# Reading the interface between a minibinder and NrdH-redoxin

The target is NrdH-redoxin from Bacillales, a small redox protein with a thioredoxin-like fold.

Target sequence: MKPSVKIYTISTCSDCHQAKRYFKEHQIDFIEYNCEDNPEYAEEVLRLTGMQTVPTIVIDDQVFVGFADNFKEITALLG

Starting design, an 84-residue minibinder: NKLKREIKKAVKHALAFVESVEKHPRSPKFSLDFARVHFRLKKKRHKRLIKLAKKQGISTKKLKKTLKMLKKAFKKAKKVKKAQ

Backbone model:
């Protein structure tokens, strides 16, 4: 069963774009929550991380703050 | 009352925003761009709720207080990040 991948973003976030590019290039299905669209998405980032931070990436039950900083672990989980 | 619940939620979320920007403003993982987006959304919601609360005769005291806190906290966060 494939892992659930969710990413919280804003449009100007370069690390967010790098994450989405990786997911697309590796045919990883994901759900994007653009925080510019709905304040509840931004509230969820705070609930998950306690910080004003994007991208926030959730893989199943694991929360990652940033893509580049967590590249090794994220790619190991996704494969 | 749905409006009263929305007001309580907006006030709670405003306090959480203030706490988050005060706790780790120097962290390299703190995104000023994200904080700006989040602040603008919260300010917009607060202003909308203040207008609605006035129409229904509901107190705006907590909304106005926390709107002021939101503005102050974001202004401080901007200064901290520019100094880095």
């Amino acid at each position: 069963m494939k892992p659930s991948v969710k990413i919280y973003t804003i449009s100007t976030c370069s690390d967010c774009h790098q994450a989405k590019r990786y997911f697309k290039e590796h045919q990883i299905d994901f759900i994007e929550y653009n925080c510019e669209d709905n304040p509840e998405y931004a509230e969820e980032v705070l609930r998950l991380t306690g910080m004003q931070t994007v991208p926030t990436i959730v893989i199943d039950d694991q929360v990652f703050v940033g893509f580049a900083d967590n590249f090794k672990e994220i790619t190991a989980l996704l494969g | 009352n749905k409006l009263k619940r929305e007001i309580k939620k907006a006030v709670k979320h405003a306090l959480a925003f203030v706490e988050s920007v005060e706790k780790h403003p120097r962290s390299p993982k703190f995104s000023l761009d994200f904080a700006r987006v989040h602040f603008r959304l919260k300010k917009k919601r607060h202003k909308r709720l203040i207008k609605l609360a006035k129409k229904q005769g509901i107190s705006t005291k907590k909304l106005k207080k926390t709107l002021k806190m939101l503005k102050k906290a974001f202004k401080k966060a901007k200064k901290v990040k520019k100094a880095q």

The binder meets the target with its first two helices and the loop between them. From helix 2, Phe34 reaches into a largely hydrophobic pocket formed by target Ile10, Cys35, Ala42, Val45, Gln52, Thr53 and Val54. Binder Phe17, Ser20, Val21, Phe30, Ala35 and His38 gather around target Gln52, while binder Ser31 and Lys29 make backbone hydrogen bonds to target Gln52 and Thr53, respectively. Along one edge, binder Lys9, Lys42 and Arg45 form salt bridges with target Glu40 or Glu43.

Every structure and binding effect described here is computed, not measured. Each candidate edits the parent sequence, meaning the best binder so far, and its edits are carried forward only if it improves on that parent.

## 1. Ala16Lys + His38Phe + Arg45Lys

Here Ala16Lys + His38Phe + Arg45Lys is examined, and predicted binding is diminished. Phe38 still lies against target Ala42, Glu43 and Leu46, but it cannot make histidine's hydrogen bonds to target Glu43 and Gln52. Lys45 drops the salt bridge to target Glu40, and Lys16 finds no lasting partner. The lost polar contacts are the likely cost.

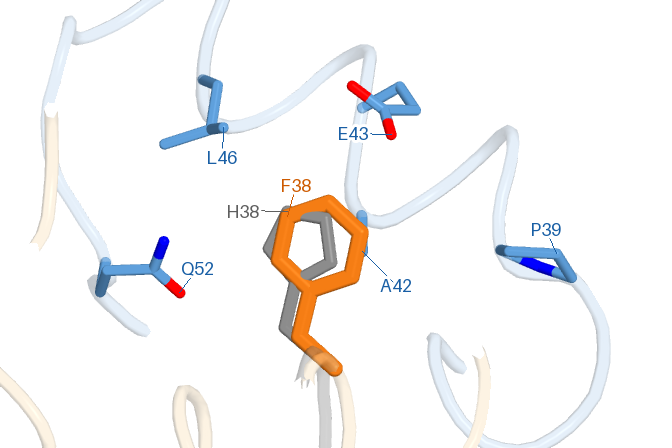
His38Phe near target Ala42, Glu43, Leu46 and Gln52, with the old side chain in gray, the new one in orange and target residues in blue. Each close-up shows one of several predicted models, with close polar atoms joined by dashes; only those that persist from model to model count as bonds in the text.

## 2. Phe17Gly + His24Met + Phe34Trp

This variant is predicted to bind the target far worse. It has no reliable placement, so only the old contacts can guide us. Tryptophan may be too bulky for the pocket Phe34 fills, while glycine removes a ring from beside target Gln52 and could loosen helix 1. The histidine that touches target Met51 is replaced too.

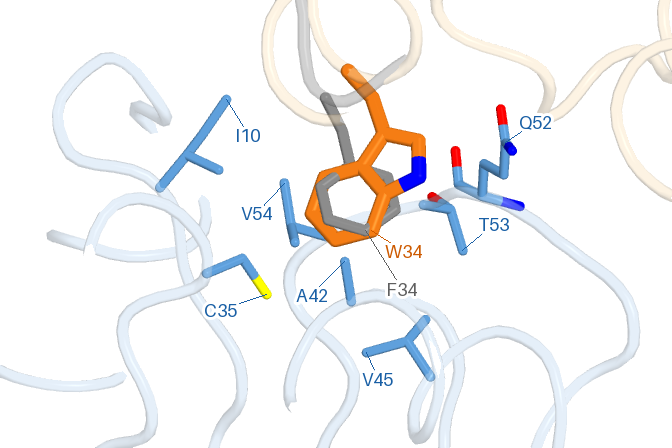
Phe34Trp among target Ile10, Cys35, Ala42, Val45 and Val54.

## 3. His13Arg + Ser20Thr + Phe34Thr

All told, this variant is expected to bind the target much more weakly. How it would sit is uncertain. Threonine is small and partly polar, so it probably leaves much of the Phe34 pocket empty. The other edits alter residues that meet target Glu43 and Gln52, and may contribute.

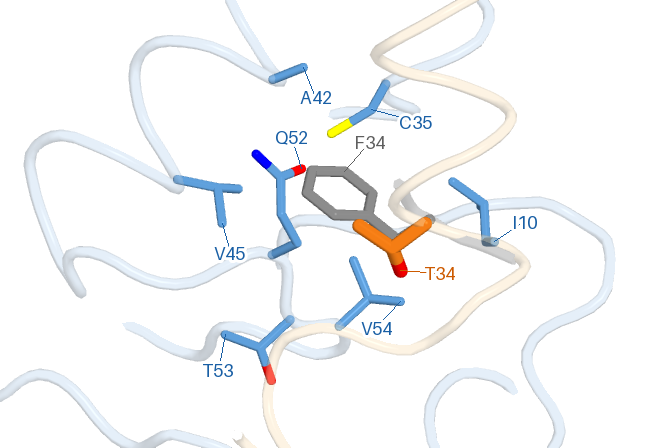
Phe34Thr laid onto the parent's pose, with target Ile10, Cys35, Val45 and Val54.

## 4. Phe17His + His24Tyr + Ala35His + Lys42His

The flag on these four edits is a large predicted loss of affinity. His17 hydrogen-bonds to target Gln52, His35 stays against that residue, and Tyr24 covers target Gly50 as well as Met51. At target Glu43, however, the Lys42 salt bridge disappears and a hydrogen bond passes from binder His38 to His13. These exchanges hardly explain so large a drop, though crowding where the small Ala35 sat is a possibility.

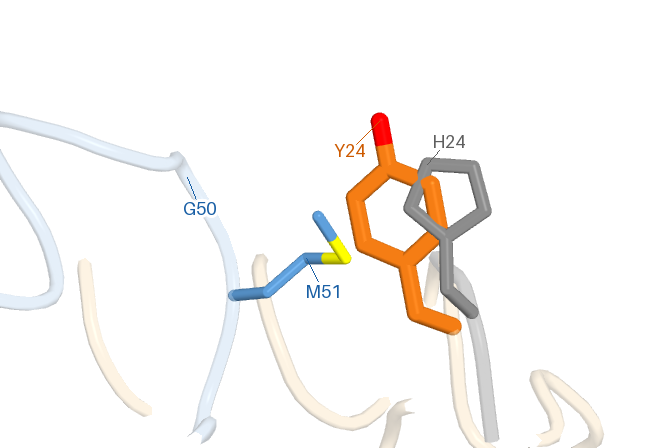
His24Tyr beside target Gly50 and Met51.

## 5. Val18Ile + Phe39Tyr + Leu41His

With Val18Ile + Phe39Tyr + Leu41His, computed binding is enhanced. His41 keeps leucine's contact with target Pro39 and adds a hydrogen bond to the backbone of target Cys35. Binder His38 also settles against target Gln52. Neither Ile18 nor Tyr39 steadily touches the target, so His41 is the most plausible contributor, although it is not tested alone. All three edits enter the parent sequence.

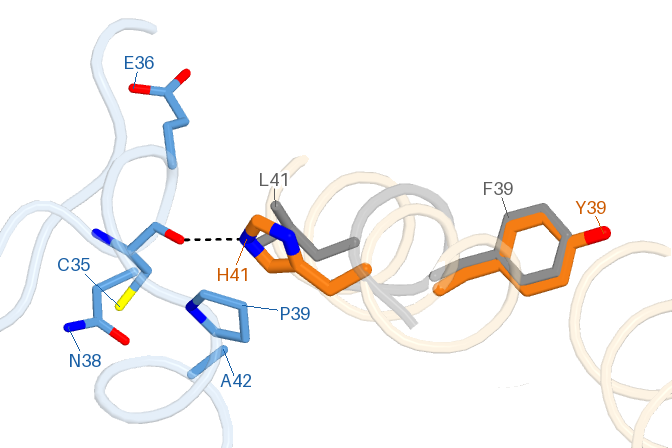
Leu41His and Phe39Tyr, with target Cys35, Glu36, Asn38 and Pro39.

## 6. Lys8Asn + Val11Ile + His13Lys + Val21Thr

This variant binds the target better, by prediction. Thr21 is about the size of the valine it replaces, but its hydroxyl turns a glancing contact with target Gln52 into a hydrogen bond. Lys13 lies against target Glu43 as histidine did, now with a full positive charge, and binder Lys29 gains a salt bridge to target Asp69. Any of these could help. Asn8 and Ile11 stay off the interface, and all four edits are carried forward.

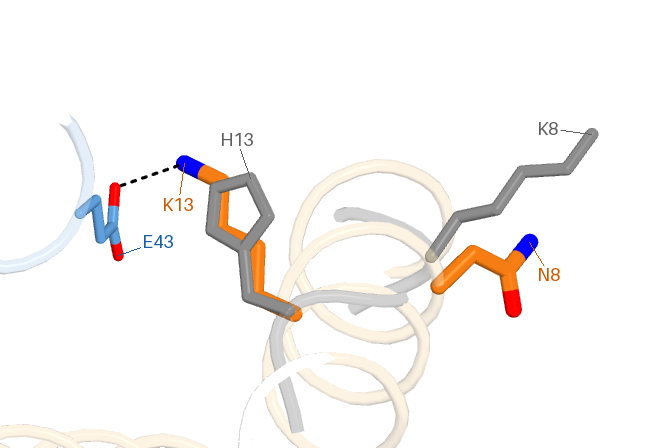
His13Lys and Lys8Asn, with target Glu43.

## 7. Lys13His + Phe30His + Ser31Tyr + His38Ser

Taken together, these edits make modelled binding much weaker. No dependable bound arrangement emerges. In the parent sequence, Phe30, Ser31 and His38 all engage target Gln52, so its surroundings are probably disrupted from several sides. Serine also seems too short to replace His38 against target Ala42, Glu43 and Leu46.

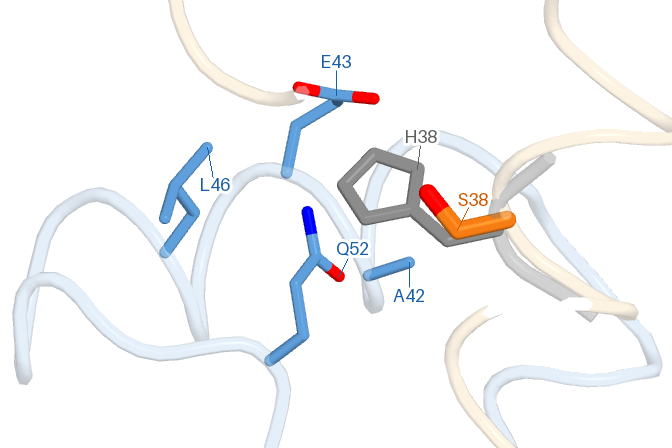
His38Ser near target Ala42, Glu43, Leu46 and Gln52.

## 8. Lys13His + His24Asn + Phe34Trp + Ala35Thr

This candidate is flagged for a steep fall in predicted affinity. Once again, a binder carrying Trp34 cannot be placed with confidence, which fits a pocket of limited size. The branched Thr35 could also crowd target Gln52, where alanine sat, and the edits facing target Glu43 and Met51 cannot be ruled out.

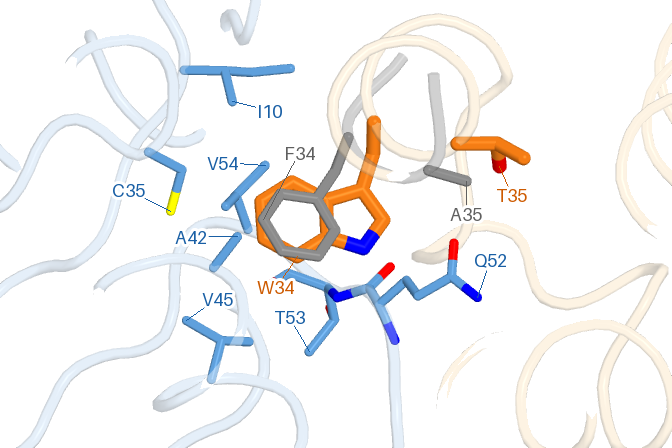
Phe34Trp and Ala35Thr, with target Ile10, Val45, Gln52 and Val54.

## 9. Lys42Glu + Thr60Ser + Leu70Ala

Here the edits are Lys42Glu + Thr60Ser + Leu70Ala, and predicted binding improves. That is surprising, because Glu42 replaces a salt bridge to target Glu43 with a like charge nearby. Other changes may compensate: binder Arg45 now pairs with Glu43, Ser20 meets target Leu46, and His38 regains the packing against target Gln52 that it lost in candidate 6. Binder Thr21, though, loses its hydrogen bond.

Ser60 and Ala70 make no lasting target contact, and the source of the gain remains unclear. All three edits join the parent sequence.

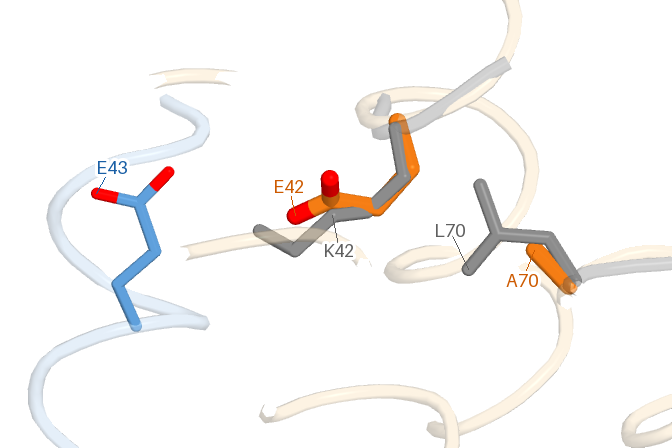
Lys42Glu and Leu70Ala, with target Glu43.

## 10. His24Asn + Val37Ile + Tyr39Phe

This variant is expected to bind about as well as the parent sequence, which stays unchanged. Asn24 and binder Ser27 let go of target Met51, and Ile37 keeps target Glu36 but loses Ile10. At target Gln52, binder Thr21 recovers its hydrogen bond while His38 loses its packing. Either the changes offset one another or these contacts matter little.

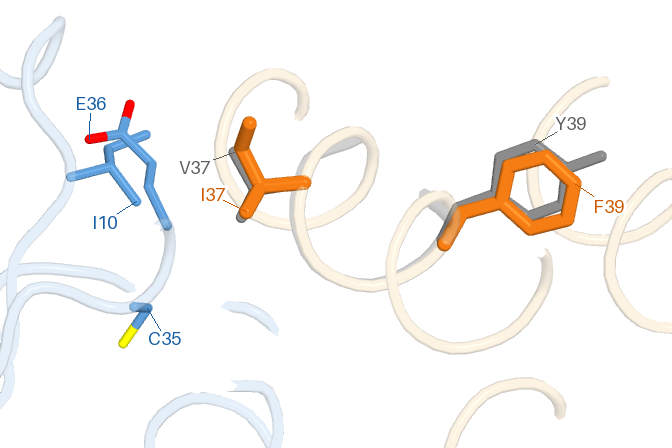
Val37Ile and Tyr39Phe, with target Ile10, Cys35 and Glu36.

## 11. Ser27Asp + Lys29Glu + Asp33Thr

Overall, this variant is computed to bind far more weakly, and its position on the target is unresolved. In the parent sequence, Ser27 touches target Met51, Lys29 holds target Thr53 and Val65, and Asp33 hydrogen-bonds to target Thr12. Making the loop acidic near target Asp69 may cause repulsion, and Thr33 may not preserve the bond to Thr12.

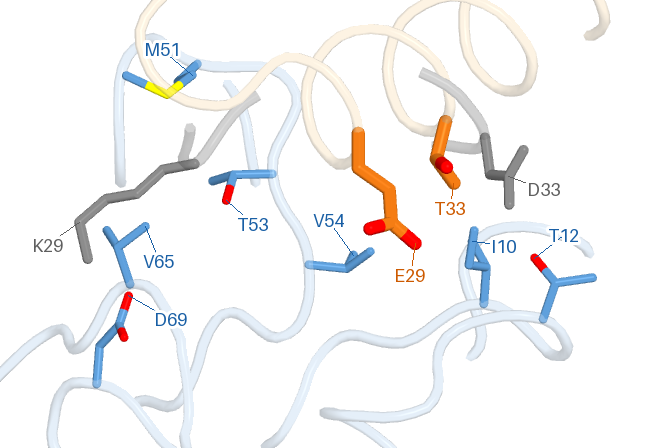
Lys29Glu and Asp33Thr laid onto the parent's pose, with target Thr12, Thr53, Val65 and Asp69.

## 12. Lys13Val + Phe17Trp + Ser20Ala + Lys29Arg

The flag here is a predicted loss of affinity. Arg29 adds contact with target Met51 and a salt bridge to target Asp69, while Trp17 reaches target Leu46 and makes a backbone hydrogen bond with Gln52. But Val13 gives up the salt bridge to target Glu43, and binder positions 20 and 38 stop hydrogen-bonding to Gln52, although Thr21 resumes. The new contacts apparently do not repay the lost ones.

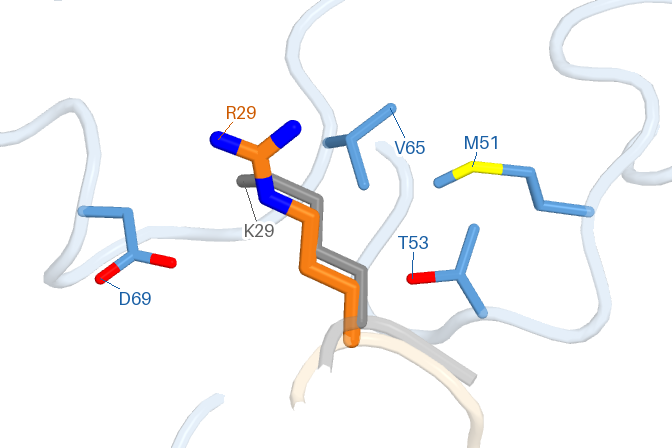
Lys29Arg near target Met51, Thr53, Val65 and Asp69.

## 13. Asp33Met + Phe34Leu + Val37Tyr

With Asp33Met + Phe34Leu + Val37Tyr, modelled binding is greatly diminished. Leu34 stays in the pocket but no longer reaches target Ile10 or Val54. Met33 trades the hydrogen bond to target Thr12 for contact with Ile10 and Glu36. Tyr37 shifts from target Ile10 to Cys35, whose backbone loses its bond with binder His41. Poorer pocket filling and lost hydrogen bonds probably both count.

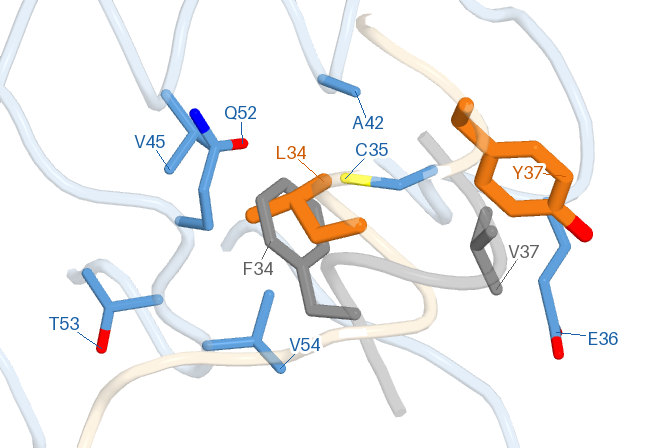
Phe34Leu and Val37Tyr, with target Cys35, Glu36, Val45 and Val54.

## 14. Phe30Leu + Ala35Gly + His41Lys + Glu42Asp

This variant binds far worse, according to the prediction, and yields no trustworthy model of the complex. Phe30 and Ala35 both flank target Gln52 in the parent sequence, and both are made smaller. Glycine and aspartate may also destabilize helix 2, and Lys41 may not reproduce histidine's bond to target Cys35.

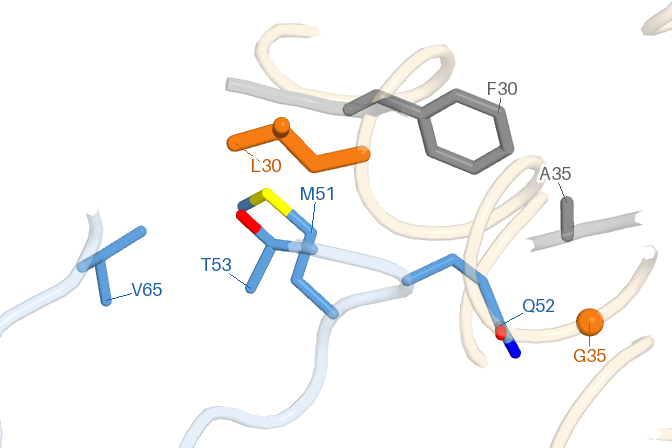
Phe30Leu and Ala35Gly laid onto the parent's pose, with target Met51, Gln52, Thr53 and Val65.

## 15. Ser31Asp + Phe34Glu + His41Ala

All told, predicted binding is much weaker for this variant. The binder shifts, and none of the edited positions keeps a stable contact. The backbone pairing with target Gln52, the pocket contacts and the bond to target Cys35 all go. Burying a carboxylate among hydrophobic side chains is costly, so Glu34 is a likely cause of the displacement.

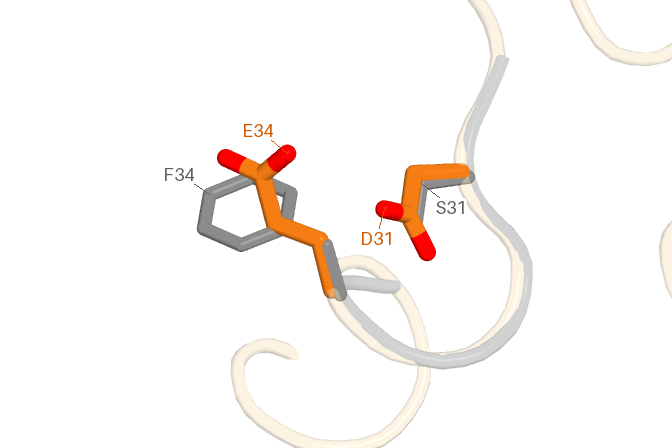
Phe34Glu and Ser31Asp, with the old binder laid onto the new pose and no target residue near enough to draw.

## 16. Lys13His + Ala16Met + Phe34Val + His41Leu

These edits are flagged for a large loss of computed affinity. Val34 touches target Ile10, Gln52 and Val54 but misses Cys35, Ala42, Val45 and Thr53, suggesting that hydrophobicity without reach is insufficient. Leu41 keeps target Pro39 but loses the backbone hydrogen bond. His13 makes a hydrogen bond in place of the salt bridge to target Glu43, and Met16 only grazes target Leu46.

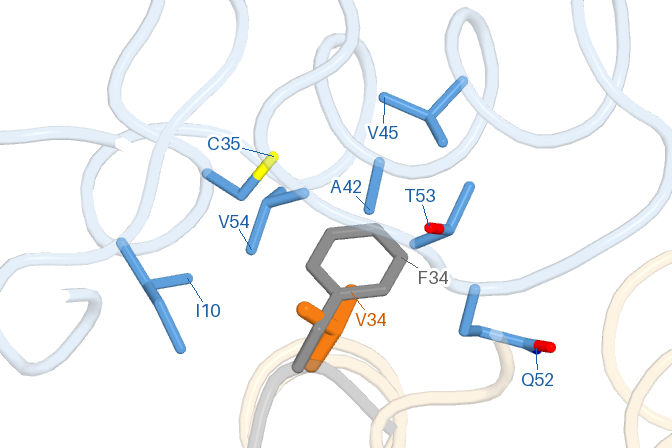
Phe34Val among target Ile10, Cys35, Ala42, Val45, Gln52 and Val54.

## 17. His24Arg + Asp33Glu + Phe34Tyr

Here His24Arg + Asp33Glu + Phe34Tyr is examined, and expected binding is reduced. Tyr34 keeps all of phenylalanine's contacts and adds a hydrogen bond to the backbone of target Ala42, while Arg24 stays on target Met51. The preserved ring may explain why this loss is milder than with other Phe34 replacements. The cost could come from burying the hydroxyl, or from Glu33 losing the hydrogen bond to target Thr12.

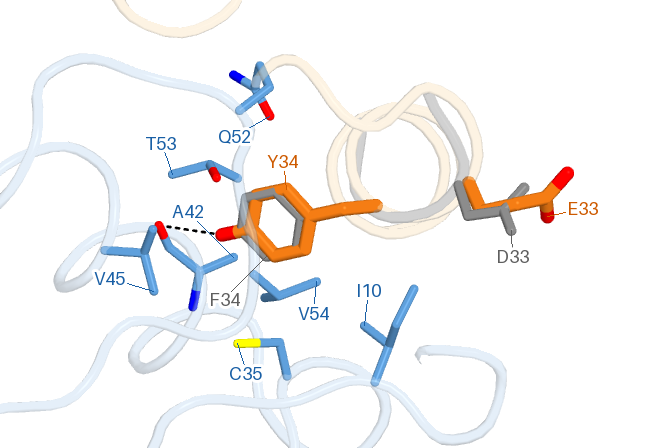
Phe34Tyr and Asp33Glu, with target Ile10, Cys35, Ala42 and Val45.

## 18. Lys13Asn + Phe34Leu + Val37Met + His41Arg

This variant is predicted to bind much worse. Leu34 again seems to underfill the pocket, retaining only target Cys35, Gln52 and Thr53. Met37 exchanges target Ile10 for Cys35, Arg41 loses the bond to that cysteine's backbone, and Asn13 cannot form a salt bridge with target Glu43. Any of these may share in the loss.

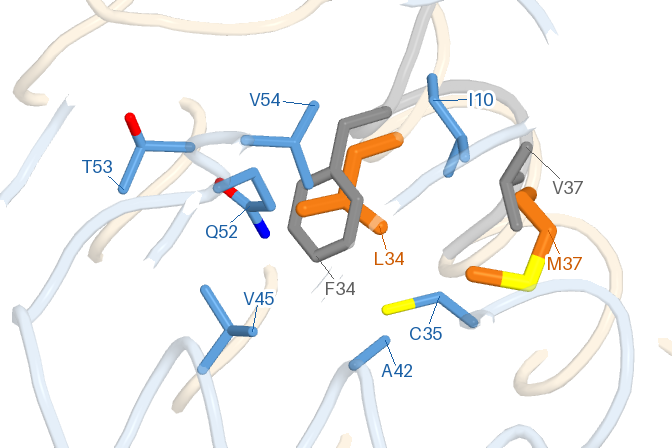
Phe34Leu and Val37Met, with target Ile10, Cys35, Gln52 and Thr53.

## The resulting design and what the target wants

The best design is candidate 9, predicted to bind far better than the start and with a confidently modelled interface. It carries Lys8Asn + Val11Ile + His13Lys + Val18Ile + Val21Thr + Phe39Tyr + Leu41His + Lys42Glu + Thr60Ser + Leu70Ala.

Final sequence: NKLKREINKAIKKALAFIESTEKHPRSPKFSLDFARVHYRHEKKRHKRLIKLAKKQGISSKKLKKTLKMAKKAFKKAKKVKKAQ

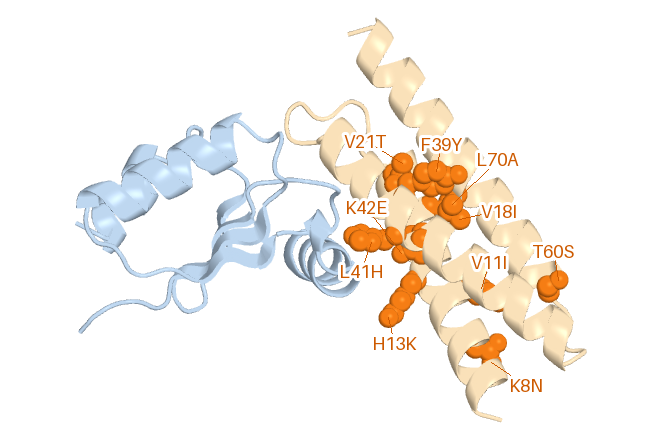
The whole final complex, with the target in pale blue, the binder in pale orange and side chains that differ from the start as orange spheres.

Because the edits always come in groups, preferences at single positions are inferences. Most consistently, the predictions favor phenylalanine at binder position 34, spanning the pocket lined by target Ile10, Cys35, Ala42, Val45 and Val54. Every candidate that replaces it fares worse, the one with tyrosine least so.

They also favor a close collar around target Gln52: aromatic rings at binder positions 17 and 30, a small alanine at 35, hydrogen bonds from Ser20 and His38, and a loop that holds the backbone at target Gln52 and Thr53. Along helix 2, they favor His41 bonded to the backbone of target Cys35 and Asp33 bonded to target Thr12. Positive side chains at binder positions 13 and 45 suit target Glu43, whereas position 42 need not be positive. Binder positions 24, 37 and 39 appear to tolerate modest changes.

On these predictions, the changes to avoid are shrinking, enlarging or charging the anchor at position 34, making the binder's loop acidic, putting glycine in the contacting helices, and giving up well-placed hydrogen bonds for extra bulk.